# Shaping a nanobody against a bacterial UspA domain

The target is a bacterial protein containing a UspA (universal stress protein A) domain.

Target sequence: MKSLNKILLNLDAAVESQHALDFAVFLAKNCSATIIAVNIVNKNVVTNLARFSDNSIAEIEVELEENGWRYLYDAEEKAKSQEARIVIIQEYGYPEQALPKLAAEYKVDMIIIGQNPQIRKDVVQGKIAEQLIEHAPCAVLVVN

The site includes a helical stretch from target Val45 to Phe52, a helical surface from Ile60 to Tyr71, and loops around Ala13 and from Asn116 to Val123. The binder is a 112-residue nanobody with three binding loops, CDR1 to CDR3. Both chains are numbered sequentially, without an antibody numbering scheme.

Starting nanobody: EVQLVESGGGLVQAGGSLRLSCVASGITIDDSIFAWYRQPPGNERDWVATIYGGLTLYADSVKGRFTVSRDNAKNTLYLQMNSLEPEDTATYYCWDDLSDIWGQGTLVTVSS

Co-folded model of the target and the binder:
Amino acid sequence: MKSLNKILLNLDAAVESQHALDFAVFLAKNCSATIIAVNIVNKNVVTNLARFSDNSIAEIEVELEENGWRYLYDAEEKAKSQEARIVIIQEYGYPEQALPKLAAEYKVDMIIIGQNPQIRKDVVQGKIAEQLIEHAPCAVLVVN
Amino acid sequence: EVQLVESGGGLVQAGGSLRLSCVASGITIDDSIFAWYRQPPGNERDWVATIYGGLTLYADSVKGRFTVSRDNAKNTLYLQMNSLEPEDTATYYCWDDLSDIWGQGTLVTVSS
């Protein structure tokens, strides 16, 4: 029977991401697994925010970076308070590319993401789960 | 069909406050980049503020005076405008990135 030792958790601003965190903590605690929590500064979001604002790409990246670390620190605090093992990291890129790469690099047994079921499927954000299923080297759990 | 409807504009004296609302239908506001723009009389539309998840961004001219927020239960975006100046006089528009849809606008007039 394959064991669950490492979980890659994607954390972003979405409410569903917090539901995914709760699930990851539950699994990690009950399976004695380690959570690798990642926030990905999404280059598509950077581009979209920069298109219609006075802020430079660099300024927007800094804001998203700081906001992302806030989510990561909050997740670390929650996991540690429940005695779940966690490591936090931040990456730049595209979630659909970065998550399979990180999963392979850290040899994780599962990727957990949150996804709003009402998100439009014709935009990149709506296709992340489908792309992970096609390309991930491990199990994928989508929490809504 | 995506629709954005602004309200809350009006006439206010300099130093005063107003809160604008943007009610969205056809989309869920917590999944999109939303922005407030304004168009001063006889001028082009200028960016004011953006909200995406927990991230907010503001034009330098409104930082510290304006606050953008949302109420997901009402699918509504807000722009709280404090310490209003005559230069803030404009028609204010709500905009959604995913649909590229604009609201009809709401007029704010700040008198000296």

All structures and outcomes here come from computation, not laboratory measurement. Each step mutates the best design so far, called the parent, and is compared with it.

## Ser32→Asn

Should I expect Ser32→Asn to boost binding?

Prediction: Yes, a boost is likely. In CDR1, Ser32 has no steady contact, while the longer Asn grazes target Gln125. Binder Asp31 and Trp47 each lose a hydrogen bond to the target, so the contacts do not readily explain the gain. Asn32 is carried forward.

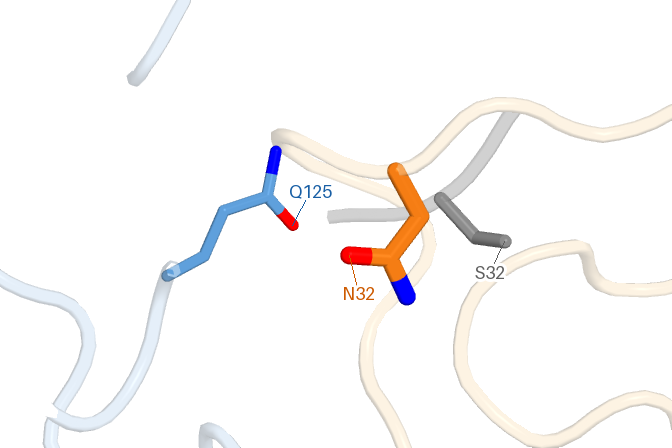
Ser32→Asn near target Gln125, with the old side chain gray, the new one orange and target residues blue. Only one of the repeated predictions is pictured each time, with dashes for its possible hydrogen bonds; the text counts only contacts that most of the models share.

## Asp30→Leu and Asp97→Trp

What happens to binding when the nanobody carries Asp30→Leu and Asp97→Trp?

Prediction: Binding probably stays level. In CDR1, Leu30 removes a negative charge near target Glu16 and keeps contact with Val15, but loses Ala14. In CDR3, Trp97 trades a hydrogen bond to target Asn48 for packing against Asn48 and Phe52. Gains and losses may cancel, and the parent stays.

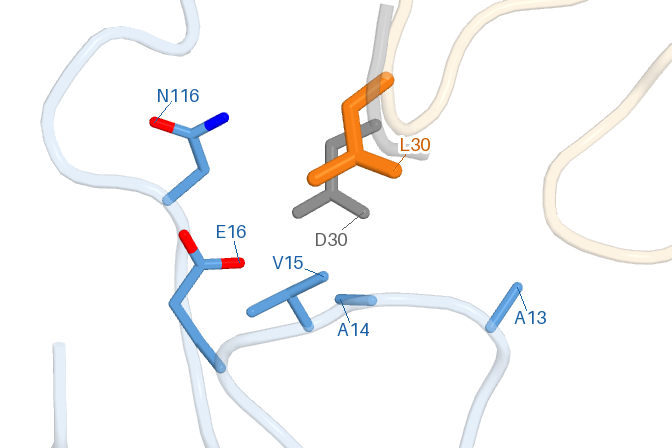
Asp30→Leu with target Ala13, Ala14, Val15, Glu16 and Asn116.

## Asp30→Ser

Pick the right word for the Asp30→Ser variant's binding: stronger or weaker?

Prediction: Stronger. Asp30 sits close to the like charge of target Glu16. The small, neutral Ser instead hydrogen-bonds to Glu16 and the Val15 backbone, plausibly turning repulsion into attraction. Binder Thr28 also gains a hydrogen bond to target Gln118. Ser30 joins the parent.

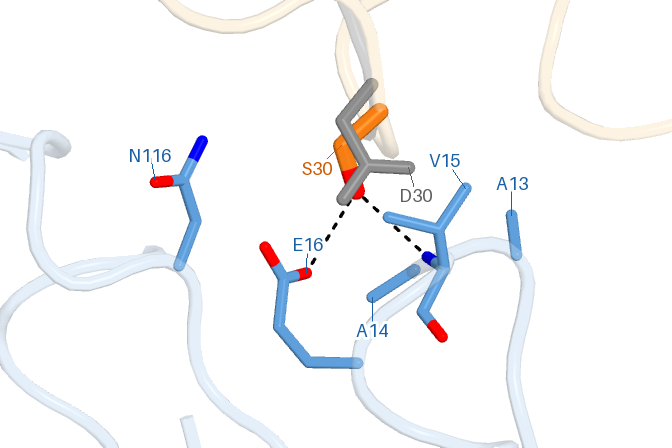
Asp30→Ser with target Ala13, Ala14, Val15, Glu16 and Asn116.

## Asp31→Gly

Quick sanity check on Asp31→Gly: gain, loss, or wash?

Prediction: Gain. Asp31 in CDR1 rests against target Ala13 and Ala14, which Gly only brushes. Several hydrogen bonds disappear, including binder Ser30's to target Glu16, but binder Tyr52 and Leu55 now meet target Leu49. Shedding a charged side chain may let the nonpolar surfaces settle together. Gly31 is kept.

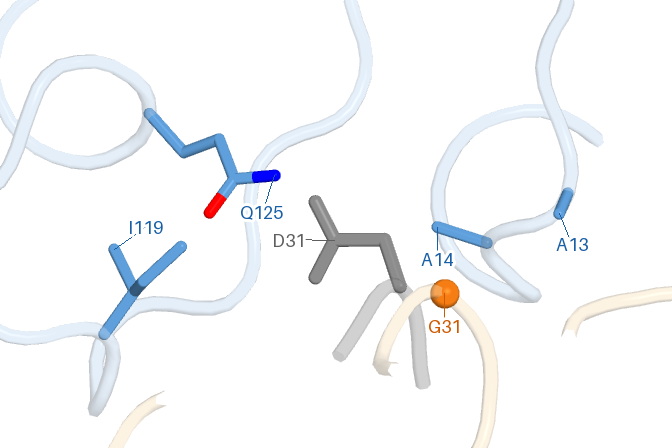
Asp31→Gly with target Ala13, Ala14, Ile119 and Gln125.

## Gly26→Arg and Leu98→Ile

Is Gly26→Arg with Leu98→Ile positive, negative, or null for affinity?

Prediction: Negative, most likely. Arg26 in CDR1 lies against target Gln118, which Gly scarcely reaches. In CDR3, Ile98 keeps target Val123 but exchanges Ile119 for the polar Gln125. Binder Ser30 also loses its packing against target Val15. Neither mutation can be blamed alone, and both are dropped.

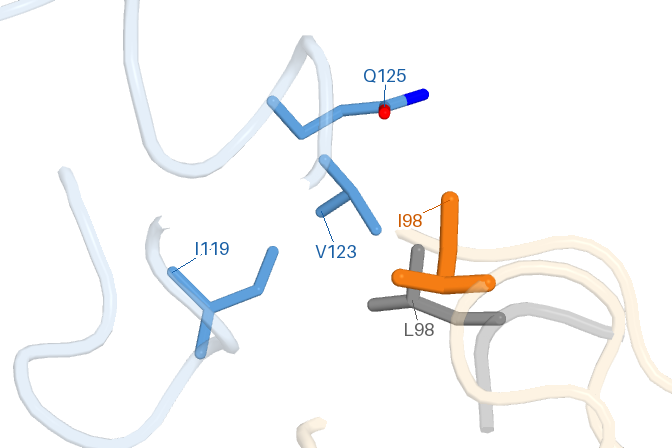
Leu98→Ile with target Ile119, Val123 and Gln125.

## Ile33→Glu and Tyr52→Phe

Should I expect Ile33→Glu with Tyr52→Phe to boost binding?

Prediction: No, expect a steep decline. In the parent, CDR1's Ile33 meets target Asn48, Leu49 and Phe52, while CDR2's Tyr52 meets target Ala13, Val45, Leu49 and Leu64. The variant cannot be placed reliably on the target. Burying a charge in this greasy patch is a plausible cause, though the lost tyrosine hydroxyl may also matter. The parent stands.

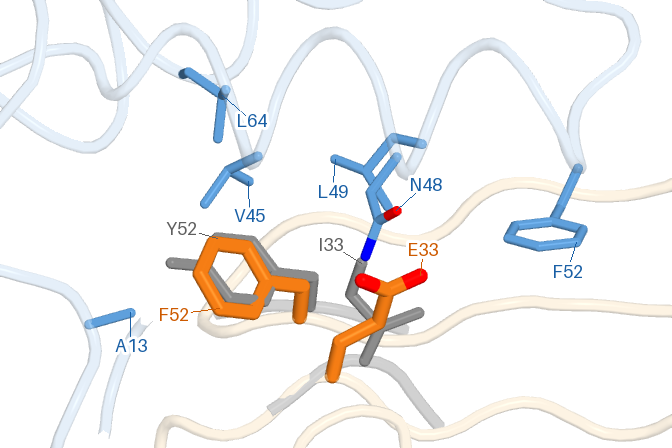
Ile33→Glu and Tyr52→Phe with target Ala13, Val45, Asn48, Leu49, Phe52 and Leu64.

## Leu98→Glu

What happens to binding when the nanobody carries Leu98→Glu?

Prediction: Binding probably stays level. Leu98 packs against target Ile119 and Val123, whereas Glu only skims Val124 and Gln125. That nonpolar contact therefore seems dispensable. The parent keeps Leu98.

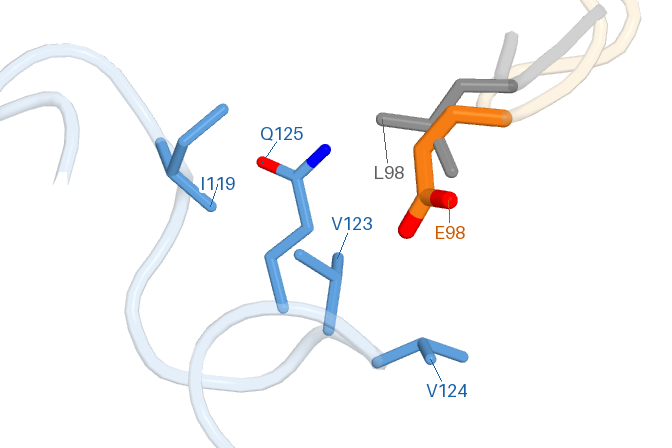
Leu98→Glu with target Ile119, Val123, Val124 and Gln125.

## Ile27→Leu

Is the Ile27→Leu variant's binding stronger or weaker?

Prediction: Neither; about equal. This CDR1 position grazes target Gln118 as Ile, and Asn116 too as Leu. Binder Thr28 gains a hydrogen bond to target Glu16 without evident benefit. Such a peripheral position probably cares little about branching, and the parent is unchanged.

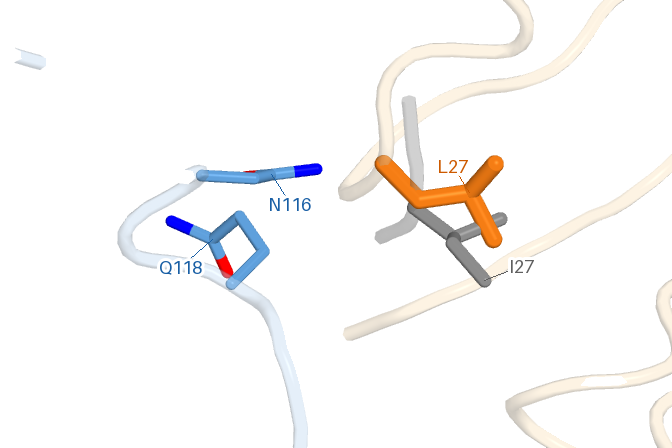
Ile27→Leu with target Asn116 and Gln118.

## Ile33→Val

Quick sanity check on Ile33→Val: gain, loss, or wash?

Prediction: Loss. Val, one carbon smaller, still meets target Leu49 and Phe52 but no longer Asn48. Ile's shape appears to fit this spot more fully, and Ile33 stays.

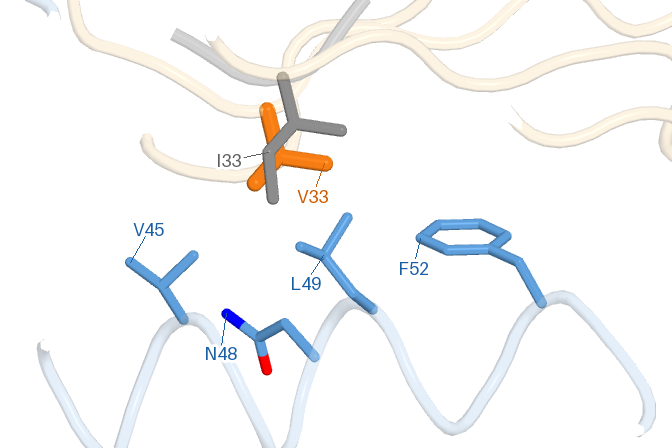
Ile33→Val with target Val45, Asn48, Leu49 and Phe52.

## Thr50→Glu

How does Thr50→Glu rate for affinity: positive, negative, or null?

Prediction: Negative, most likely. Thr50 in CDR2 rests on target Phe52. Glu shifts to target Leu49, which binder Leu55 stops contacting. A carboxylate is probably poorly accommodated beside these nonpolar side chains. The mutation is dropped.

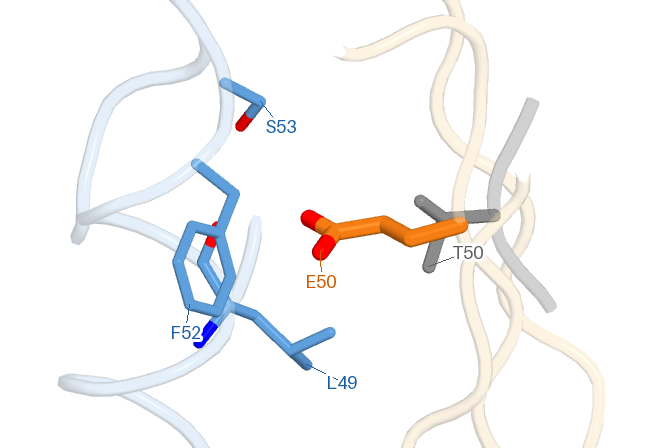
Thr50→Glu with target Leu49, Phe52 and Ser53.

## Leu55→Val and Ser99→Thr

Should I expect Leu55→Val with Ser99→Thr to boost binding?

Prediction: Yes, a boost is likely. In CDR2, Leu55 contacts target Leu49 and Glu63, while the shorter Val lies against Glu63, Leu64 and Asn67. The backbone of binder Gly54 gains a hydrogen bond to target Asn67, though binder Asp97 loses its bond to target Asn48. Position 99 in CDR3 only brushes target Arg120 either way. A closer CDR2 fit may explain the gain, but neither mutation is tested alone. Both are carried forward.

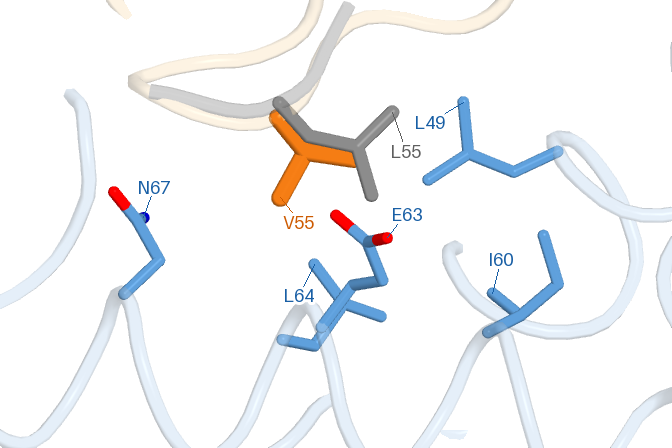
Leu55→Val with target Leu49, Ile60, Glu63, Leu64 and Asn67.

## Gly53→Ile

What happens to binding when the nanobody carries Gly53→Ile?

Prediction: Binding probably deteriorates sharply. Gly53 in CDR2 lightly touches target Ala13, Asn67 and Tyr71. Ile presses against Ala13, while binder Tyr52 loses that contact and binder Val55 loses target Asn67. The added bulk may wedge the loop away. Gly53 stays.

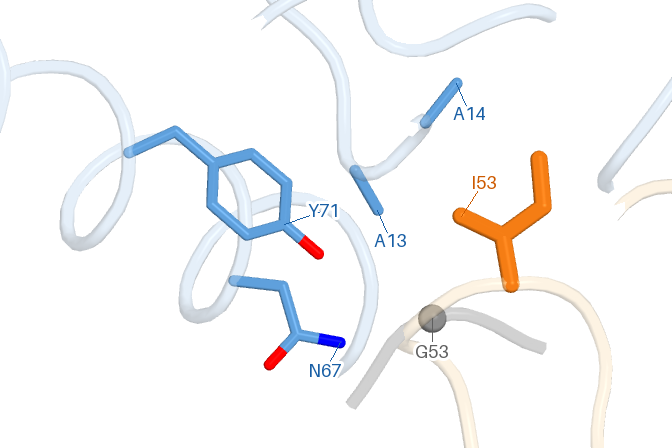
Gly53→Ile with target Ala13, Ala14, Asn67 and Tyr71.

## Gly54→Ser and Val55→His

Pick the right word for binding with Gly54→Ser and Val55→His: stronger or weaker?

Prediction: Much weaker. Ser54 still hydrogen-bonds to target Asn67. His55 bonds to target Glu63 and reaches Leu49, but gives up Leu64 and Asn67. Binder Ser30, Trp47 and Tyr52 each lose a contact, suggesting that the larger pair disturbs the overall fit. Neither is kept.

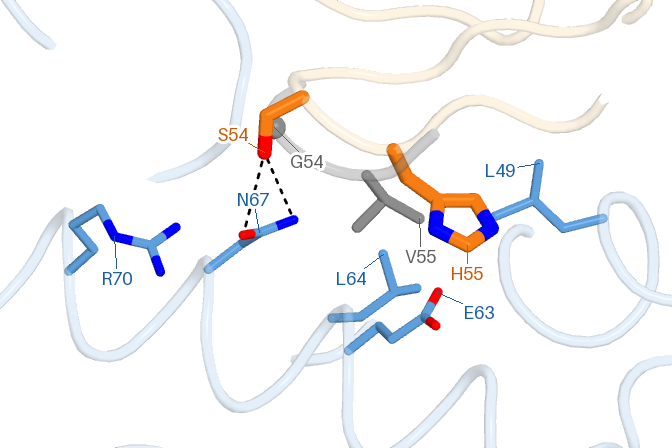
Gly54→Ser and Val55→His with target Leu49, Glu63, Leu64, Asn67 and Arg70.

## Thr50→Phe and Val55→Trp

Quick sanity check on Thr50→Phe with Val55→Trp: gain, loss, or wash?

Prediction: A large loss. Phe50 adds target Leu49 to its Phe52 contact. Trp55 spreads over target Leu49, Ile60, Glu63 and Leu64 and hydrogen-bonds to Glu63. Yet binder Gly54 and Thr28 lose their hydrogen bonds to target Asn67 and Asn116. Together the rings may crowd the interface, and the parent stands.

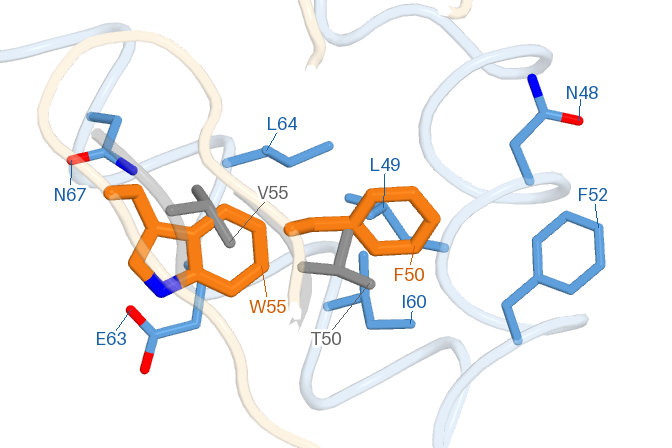
Thr50→Phe and Val55→Trp with target Asn48, Leu49, Phe52, Ile60, Glu63, Leu64 and Asn67.

## Thr50→Ile

Is Thr50→Ile positive, negative, or null for affinity?

Prediction: Null, most likely. Ile, branched like Thr, keeps target Phe52 and adds Ser53. Contacts elsewhere shift both ways, with binder Tyr52 losing target Leu49 and binder Asp97 gaining target Phe52. A compact, uncharged side chain seems sufficient here. Thr50 stays.

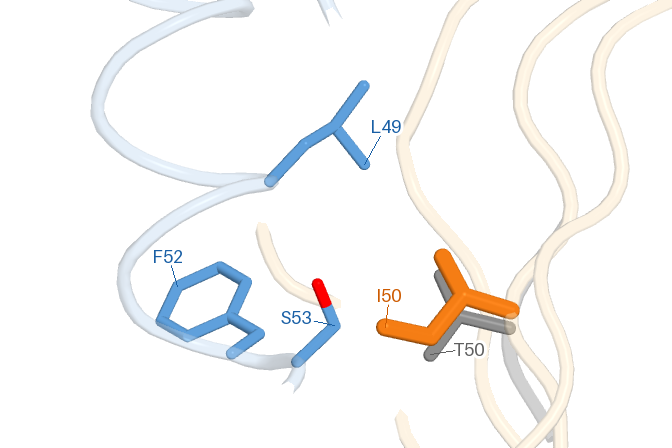
Thr50→Ile with target Leu49, Phe52 and Ser53.

## Ile33→Leu

Should I expect Ile33→Leu to boost binding?

Prediction: No, expect a large decline. Like Val, Leu keeps target Leu49 and Phe52 but loses Asn48. Binder Asp97 also loses its salt bridge to target Arg51. Since Leu matches Ile in size, shape is the likely issue. Ile33 stays.

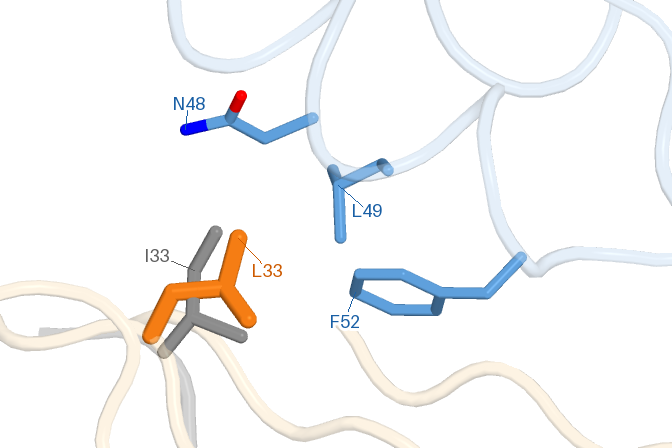
Ile33→Leu with target Asn48, Leu49 and Phe52.

## The resulting design

The best design carries Asp30→Ser, Asp31→Gly, Ser32→Asn, Leu55→Val and Ser99→Thr. It is predicted to bind far better than the starting nanobody, with a confidently modelled interface.

Final nanobody: EVQLVESGGGLVQAGGSLRLSCVASGITISGNIFAWYRQPPGNERDWVATIYGGVTLYADSVKGRFTVSRDNAKNTLYLQMNSLEPEDTATYYCWDDLTDIWGQGTLVTVSS

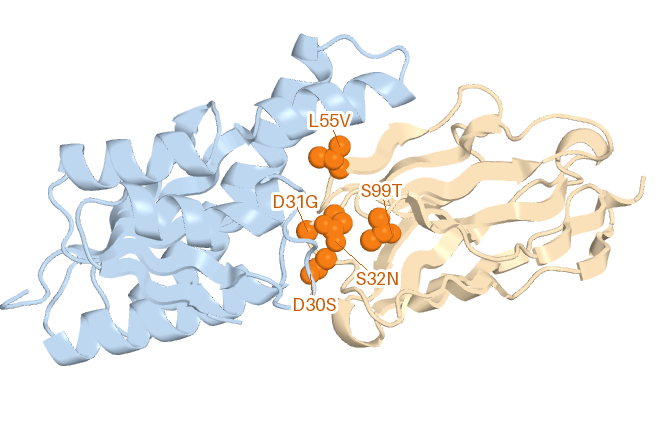
The final complex, with the target pale blue, the binder pale orange and the side chains that differ from the start as orange spheres.

## What this target wants

The predictions favor a closely fitted nonpolar core around target Leu49 and Phe52, supplied by binder Ile33, Trp47, Thr50, Tyr52, Leu57 and Trp95. Position 33 prefers Ile even over Val or Leu, and position 50 accepts Thr or Ile.

Around that core, they favor small residues: Ser30 and Gly31 rather than aspartates beside target Ala13 to Glu16, and Gly53, Gly54 and Val55 along the helix bearing target Asn67. Asn32 helps for unclear reasons. Polar support comes from binder Thr28 to target Asn116 and binder Asp97 to target Arg51, while binder positions 27 and 98 appear more tolerant.

The predictions argue against placing acidic side chains in the core or beside target Glu16, and against adding bulk at binder positions 53 to 55, even when it brings new contacts.